# A minibinder at the helix and strands of BamE

A methionine stands out from a short helix near the C-terminus of BamE, an outer membrane protein assembly factor, here from an unclassified Luteibacter. With the neighbouring loops and strands, it forms the site addressed by an 80-residue helical minibinder. All structures and binding outcomes described here are computed predictions, not measurements.

Target sequence: MSKLDTVSGTEVTQEKLKSFQKGKTTRQEVIAALGHPPQKSEVLGNEVWTYPFTRITAMPTSPNVSESTVFEFDKKGVLLKAYKTGGTPGKSGNPMLDAAGM

Starting binder: SIRALVLAIAKEMVRAFDNGDENAFHEYRLAFYKVLQKNGKRLGLSKKDKEKIKKLYSDSPDEEREGIKLLKEAIAELES

Modelled complex:
Amino acid sequence: MSKLDTVSGTEVTQEKLKSFQKGKTTRQEVIAALGHPPQKSEVLGNEVWTYPFTRITAMPTSPNVSESTVFEFDKKGVLLKAYKTGGTPGKSGNPMLDAAGM
Amino acid sequence: SIRALVLAIAKEMVRAFDNGDENAFHEYRLAFYKVLQKNGKRLGLSKKDKEKIKKLYSDSPDEEREGIKLLKEAIAELES
């Protein structure tokens, strides 16, 4: 990562993502690791947390990064799913996902 | 159109499921929910349609698989 890169949001590495355990990790443990989520939504009453991340690279030969990390919790606050999506909500580079509000 | 968007997302969700692409599956499944939540009244979904859709979000792998089966059948009917 270049010192001149511009970063925004929360970088969640694949190693960090794998450290969270479905069926065991709680909302508070995710907050302890990543802080409070900037975006919350829900699916059928289950909380969904989104941590967007961007990196604008200083070198034109290096690709910019835009992705989000999503956590879904059950009604008891226990992790159901953790995964990556492309881009930030509304700016994924995929017109279908952008139209859906992803 | 909203109906075209819903169909396109549904097809990508099914493709991701069948290919074992878990991140893509979760991504398109979330997109599917958001579009249906925002546009549900315009789409005119029946009670039976909503019950079938709910299976896609079940924690039970068997019920999720049934939801995908029903979604494939709906796609095939719309394209026939």

At the outset, binder helix 1 gathers Leu5, Ala8, Ile9 and Glu12 around that methionine, target Met96. Helix 2 spans the site, and helix 3 reaches the strands. Mutations always refer to the binder, and each variant is built on the best design so far.

## 1. Leu30Tyr+Ala31Gln

Here Leu30Tyr+Ala31Gln is examined, and predicted binding is greatly diminished. Both original helix 2 residues rest against target Met102, whereas the variant cannot be placed on the target with confidence. Larger, more polar side chains may crowd this hydrophobic contact, though neither mutation can be blamed individually. The starting design stays.

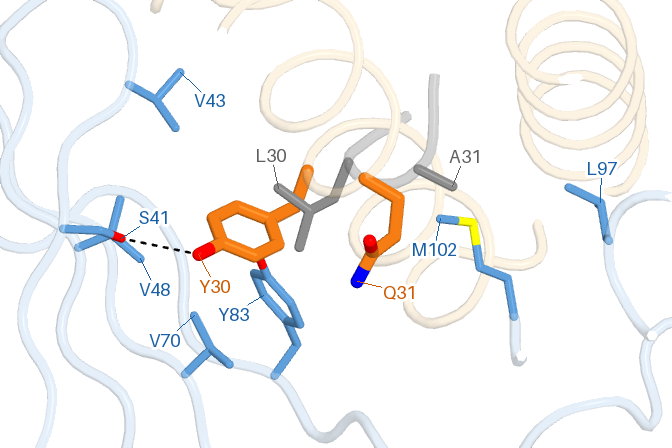
Leu30Tyr+Ala31Gln near target Val48, Tyr83 and Met102, with old side chains gray, new ones orange and target residues blue. In every panel, a dashed line is a polar contact in that particular model; the discussion ignores those that don't recur across predictions.

## 2. Ala31Phe+Lys34Leu+Val35Phe

Introduced into the starting design, Ala31Phe+Lys34Leu+Val35Phe produces a loss in predicted binding. In helix 2, Ala31 and Lys34 originally touch target Met102, and Val35 touches target Ala100. No reliable pose emerges for the variant. Its new side chains are all hydrophobic, but two added rings may be too bulky here. The set is dropped.

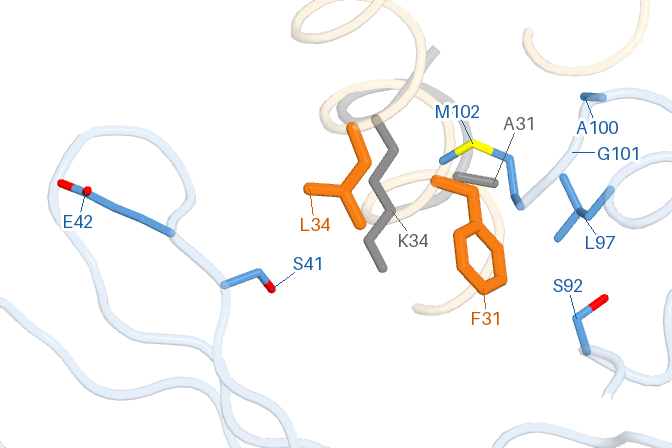
Ala31Phe and Lys34Leu near target Ala100, Gly101 and Met102.

## 3. Tyr28Phe

For Tyr28Phe, the prediction is a neutral change. The helix 2 tyrosine hydrogen-bonds to target Asn94 and lies against target Met96 and Leu97. Phenylalanine gives up the bond but keeps the packing, suggesting that the hydroxyl adds little. Tyr28 stays.

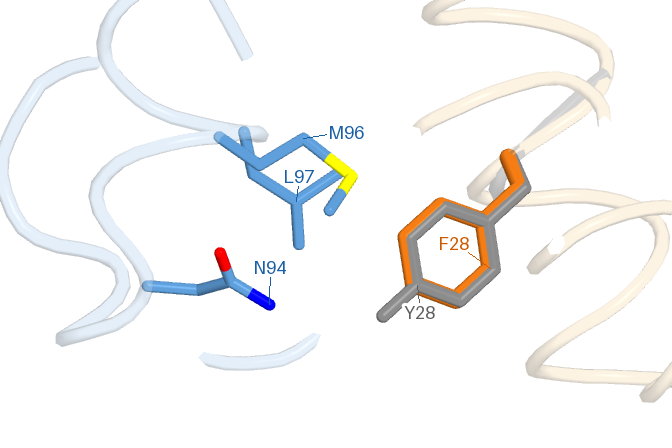
Tyr28Phe beside target Asn94, Met96 and Leu97.

## 4. Tyr33Phe

With Tyr33Phe, modelled binding improves over the best design so far. Either ring on helix 2 meets target Val43 and Leu44, but phenylalanine lacks tyrosine's hydrogen bond to the Leu44 backbone. Binder Gln37 now bonds to the backbone of target Glu42 and Leu44, and binder Leu30 reaches target Val48. Removing the hydroxyl may free this stretch of backbone for another partner. Phe33 is carried forward.

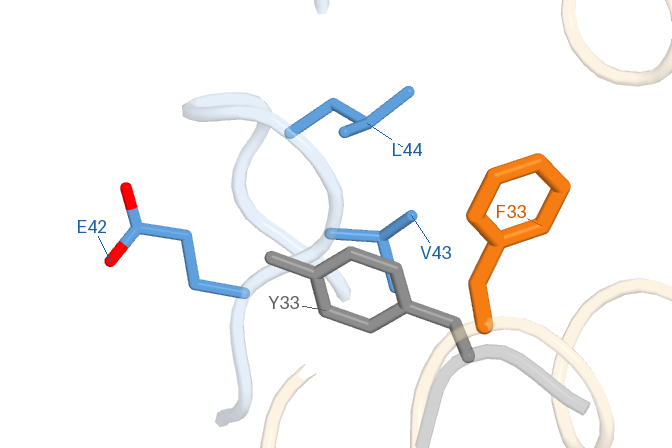
Tyr33Phe beside target Glu42, Val43 and Leu44.

## 5. Arg29Lys

Introduced into this binder, Arg29Lys is a setback for predicted binding. The helix 2 arginine packs against target Lys81 despite their like charges. Lysine remains close but loses the packing, so it probably bears the repulsion without the compensation offered by arginine's broad guanidinium group. Arg29 is retained.

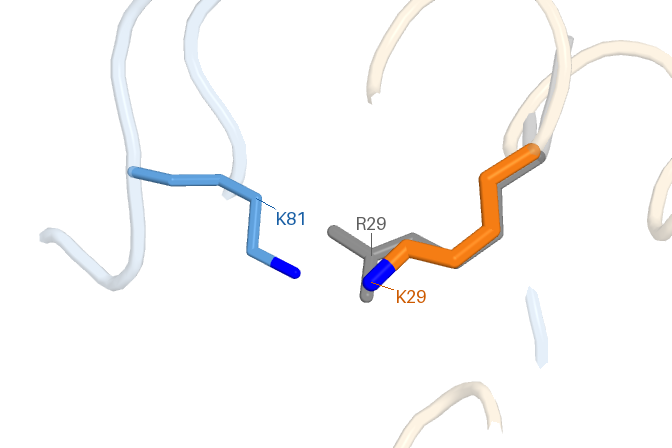
Arg29Lys next to target Lys81.

## 6. Val35Ala

Prediction places Val35Ala level with the best design so far. Valine, in helix 2, rests on target Ala100, which the shorter alanine only grazes. This small hydrophobic contact appears to contribute little, and Val35 remains.

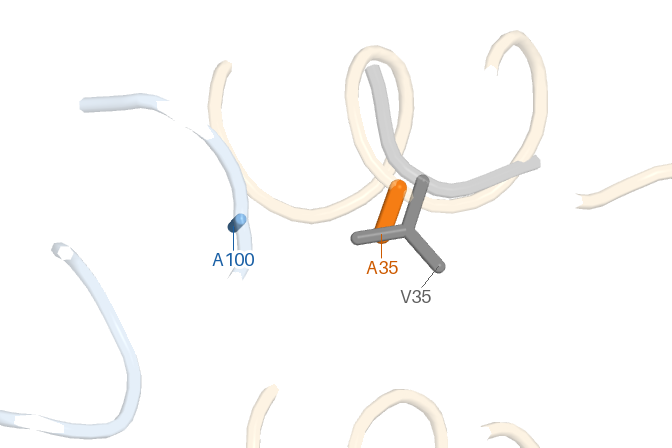
Val35Ala opposite target Ala100.

## 7. Lys69Arg

Here Lys69Arg is examined, and computed binding is essentially unaffected. Neither side chain makes a lasting target contact from this position in helix 4, and the charge is conserved. The mutation is not kept.

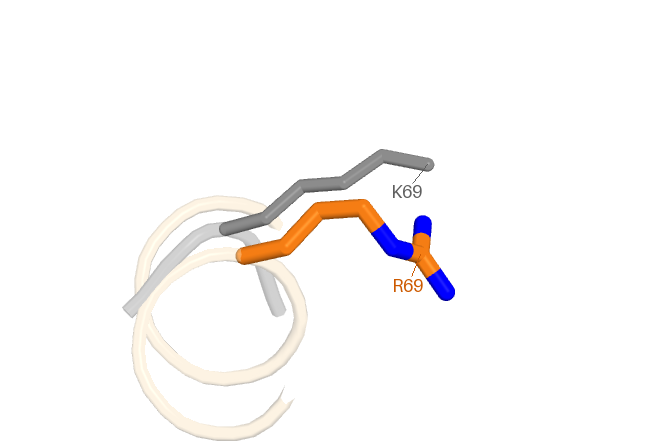
Lys69Arg, with no target residue close enough to be drawn.

## 8. His26Asn+Gln37Glu

Introduced into helix 2, His26Asn+Gln37Glu produces a gain in predicted binding. His26 touches target Lys81 and Tyr83, while the smaller asparagine touches only Tyr83. Glu37 keeps glutamine's hydrogen bond to the target Leu44 backbone, loses the one to Glu42 and packs against Val43.

Two salt bridges appear, from binder Arg29 to target Glu72 and from binder Glu64 to target Lys81. A smaller residue at 26 may let these charges settle together, but this variant cannot apportion the credit. Both mutations are carried forward.

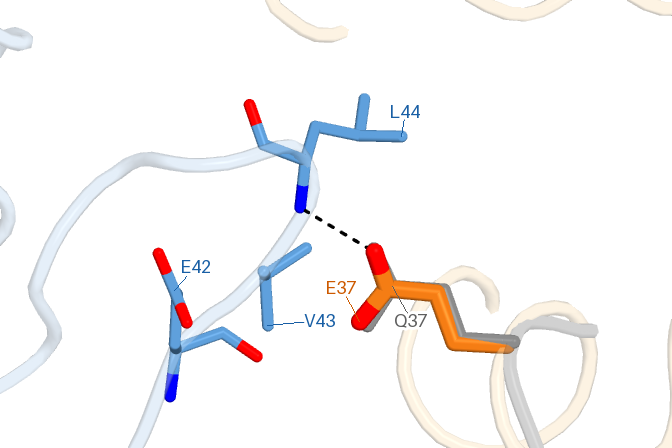
Gln37Glu beside target Glu42, Val43 and Leu44.

## 9. Glu37Gln

The reversal Glu37Gln amounts to a neutral change in predicted binding. Glutamine trades packing on target Val43 for a renewed bond to the Glu42 backbone, and still bonds to Leu44. Among other shifts, binder Asn26 gains a bond to the target Lys84 backbone, binder Asn23 loses one, and the Arg29 salt bridge disappears. Since either residue serves at 37, His26Asn is the likelier source of the preceding gain. Glu37 stays.

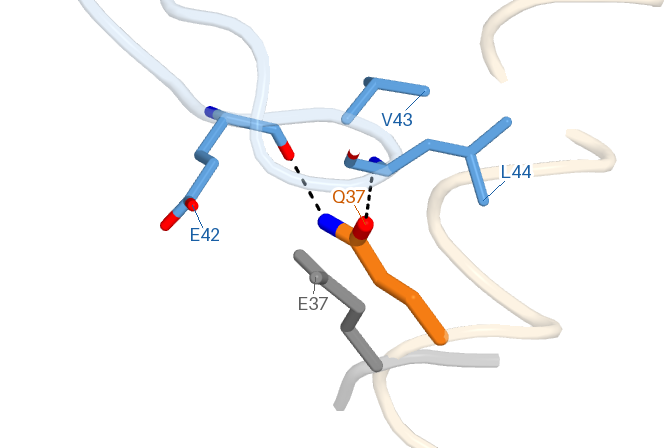
Glu37Gln beside target Glu42, Val43 and Leu44.

## 10. Glu27Arg+Ala31Lys

With Glu27Arg+Ala31Lys, modelled binding deteriorates. In helix 2, Glu27 lies against target Thr85 and Leu97, but arginine retains only Thr85. Lys31 scarcely reaches target Met102, on which alanine rests. Helix 1 also shifts, with binder Leu5 and Ile9 leaving target Met96. Two long, positive side chains seem ill suited to this largely nonpolar patch, though their effects are not separated. The pair is dropped.

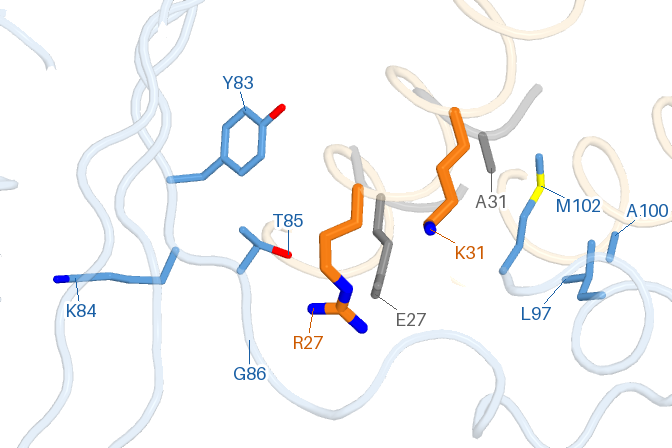
Glu27Arg+Ala31Lys near target Thr85, Leu97 and Met102.

## 11. Ala8Gly

Introduced into helix 1, Ala8Gly is neutral for predicted binding. Removing the methyl group nearly abolishes this residue's contact with target Met96. The salt bridges of binder Arg29 and Glu64 and the backbone bond made by binder Asn23 also vanish, which suggests that they are not decisive in themselves. Ala8 is retained.

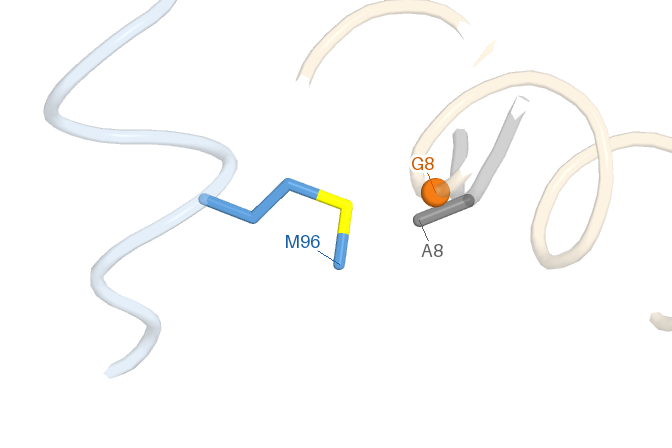
Ala8Gly opposite target Met96.

## 12. Asn26Lys

Prediction places Asn26Lys far below the best design so far. Both side chains touch target Tyr83 from helix 2, but lysine brings length and positive charge near target Lys81. Binder Asn23 loses its hold on target Lys84, and the Arg29 salt bridge breaks. New contacts, including a salt bridge from binder Asp59 to Lys81, do not compensate. Together with the histidine result, this suggests a preference for a compact, uncharged residue. Asn26 stays.

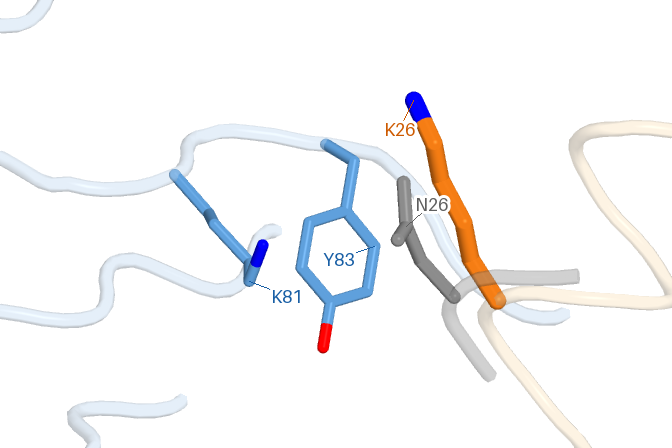
Asn26Lys beside target Lys81 and Tyr83.

## 13. Phe33Arg

Here Phe33Arg is examined, and predicted binding is diminished. Arginine still reaches target Val43 and Leu44 from helix 2, while binder Tyr57 loses a hydrogen bond to target Glu72. Phenylalanine outperforms both tyrosine and arginine, so this aliphatic patch probably prefers a wholly nonpolar partner. Phe33 remains.

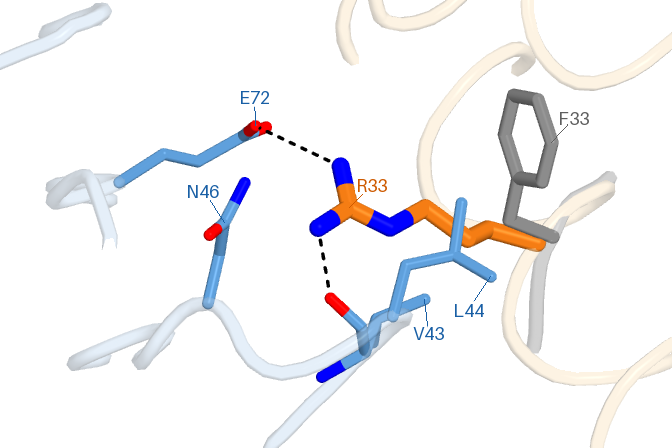
Phe33Arg near target Val43, Leu44, Asn46 and Glu72.

## 14. Asn23Phe

Introduced into the best design so far, Asn23Phe produces a loss in computed binding. The helix 2 asparagine touches target Lys84 and hydrogen-bonds to its backbone. Phenylalanine spreads across Lys84, Thr85 and Gly86 but cannot make that bond. Both salt bridges go, as does the contact of binder Leu30 with target Val48. The bond is lost harmlessly in other variants, so displacement by the bulky ring is a likelier cause. Asn23 stays.

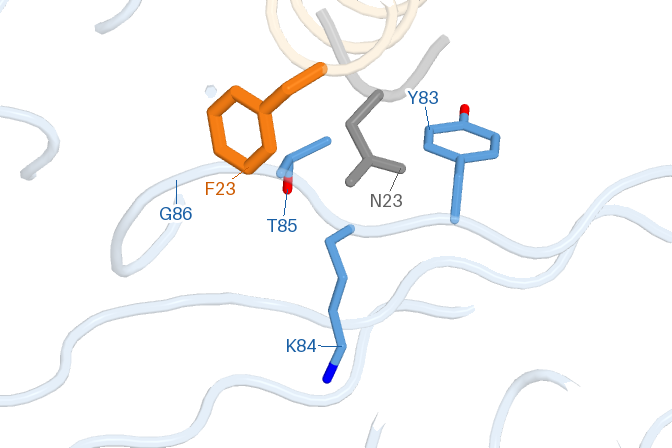
Asn23Phe along target Tyr83, Lys84, Thr85 and Gly86.

## 15. Leu5Met+Glu27Asp

For Leu5Met+Glu27Asp, the prediction is a severe setback. Leu5 in helix 1 covers target Met96 and Ala99, and Glu27 in helix 2 meets target Thr85 and Leu97. The variant yields no dependable pose. Aspartate offers less nonpolar length and methionine is more flexible than leucine, but without contacts the cause remains open. Neither mutation is kept.

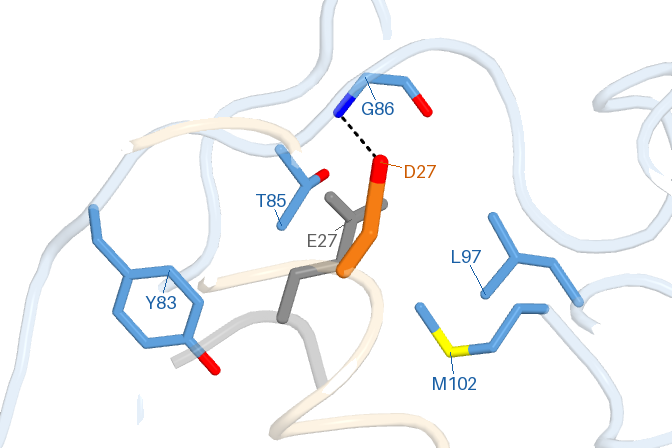
Glu27Asp near target Thr85, Gly86 and Leu97.

## 16. Lys38Arg

With Lys38Arg, modelled binding improves. The helix 2 lysine has no persistent target contact, whereas arginine hydrogen-bonds to the backbone of target Ala99 and Ala100. Carbonyls at the end of a helix are natural acceptors for a guanidinium group, which plausibly explains the gain. Elsewhere, binder Phe33 and Tyr57 stop packing on target Val43, and Tyr57 exchanges its bond to target Glu72 for one to the Val43 backbone. Arg38 is carried forward.

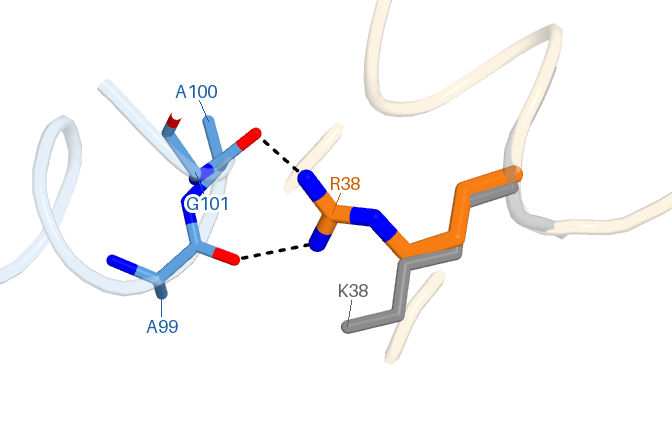
Lys38Arg beside target Ala99, Ala100 and Gly101.

## 17. Lys54Val+Tyr57Phe+Glu73Lys

Introduced into this binder, Lys54Val+Tyr57Phe+Glu73Lys is an improvement for predicted binding. In helix 3, Val54 packs on target Leu44, where lysine has no stable contact, and binder Lys50 joins it. Phe57 gives up tyrosine's bond to the target Val43 backbone and its packing on Leu44, Asn46 and Leu80, only brushing Lys81. Position 73, in helix 4, stays clear of the target. Better nonpolar cover of Leu44 may outweigh the losses, but no mutation is isolated. All three are carried forward.

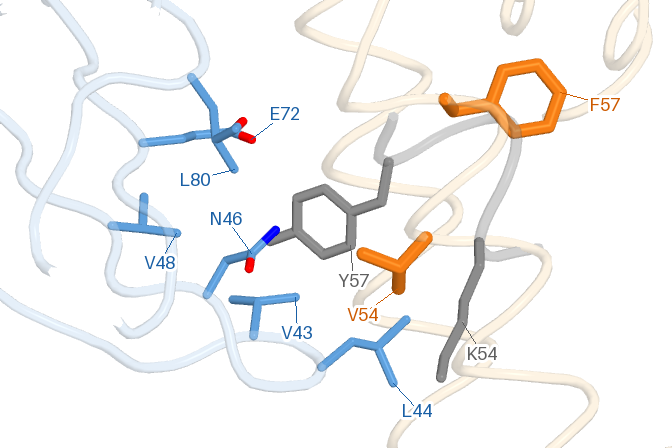
Tyr57Phe and Lys54Val near target Val43, Leu44, Asn46 and Leu80.

## 18. Tyr28Phe

In this altered background, prediction places Tyr28Phe level with the best design so far. Again the hydrogen bond to target Asn94 goes while the ring stays against Met96 and Leu97, reinforcing the view that the hydroxyl is optional. Tyr28 is retained.

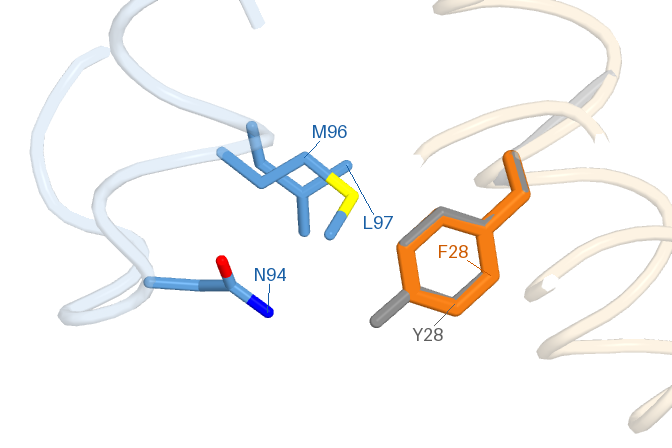
Tyr28Phe against target Asn94, Met96 and Leu97.

## What this target asks of a binder

The best design overall is variant 17, carrying His26Asn+Tyr33Phe+Gln37Glu+Lys38Arg+Lys54Val+Tyr57Phe+Glu73Lys. Its predicted binding is far better than that of the starting design, and its interface is modelled with confidence.

Final binder: SIRALVLAIAKEMVRAFDNGDENAFNEYRLAFFKVLERNGKRLGLSKKDKEKIVKLFSDSPDEEREGIKLLKKAIAELES

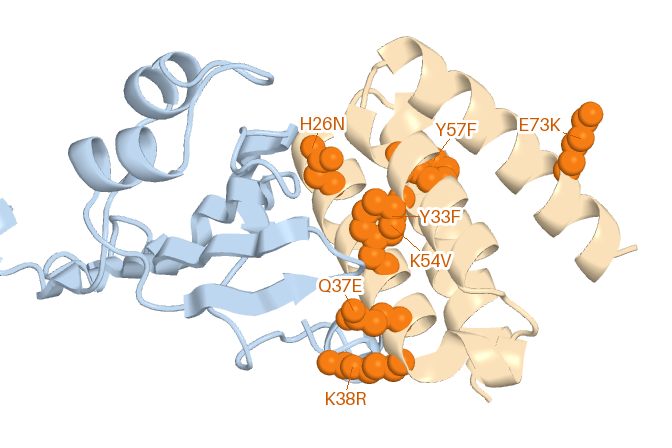
The whole final complex, with the target pale blue, the binder pale orange and side chains that differ from the start as orange spheres.

The predictions favor nonpolar cover for two regions of the target. Around Met96, Leu97 and Met102, it comes from binder Leu5, Ile9, a ring at 28, Leu30 and a small Ala31, with Glu27 alongside. Around target Val43 and Leu44, binder Phe33 is preferred to tyrosine or arginine, and Val54 may help.

Polar residues are favored along the target's backbone and charged strands: binder Asn23 at Lys84, a compact Asn26 at Lys81 and Tyr83, glutamate or glutamine at 37 beside Leu44, and Arg38 at the helix end by Ala100. At both 29 and 38, arginine is preferred to lysine. Binder positions 8, 35 and 69 tolerate the modest changes tried.

The predictions weigh against lysine at 26, a bulky ring at 23 and a charge at 33. Enlarging Ala31 or replacing Glu27 also looks risky, although each is tested only alongside other mutations.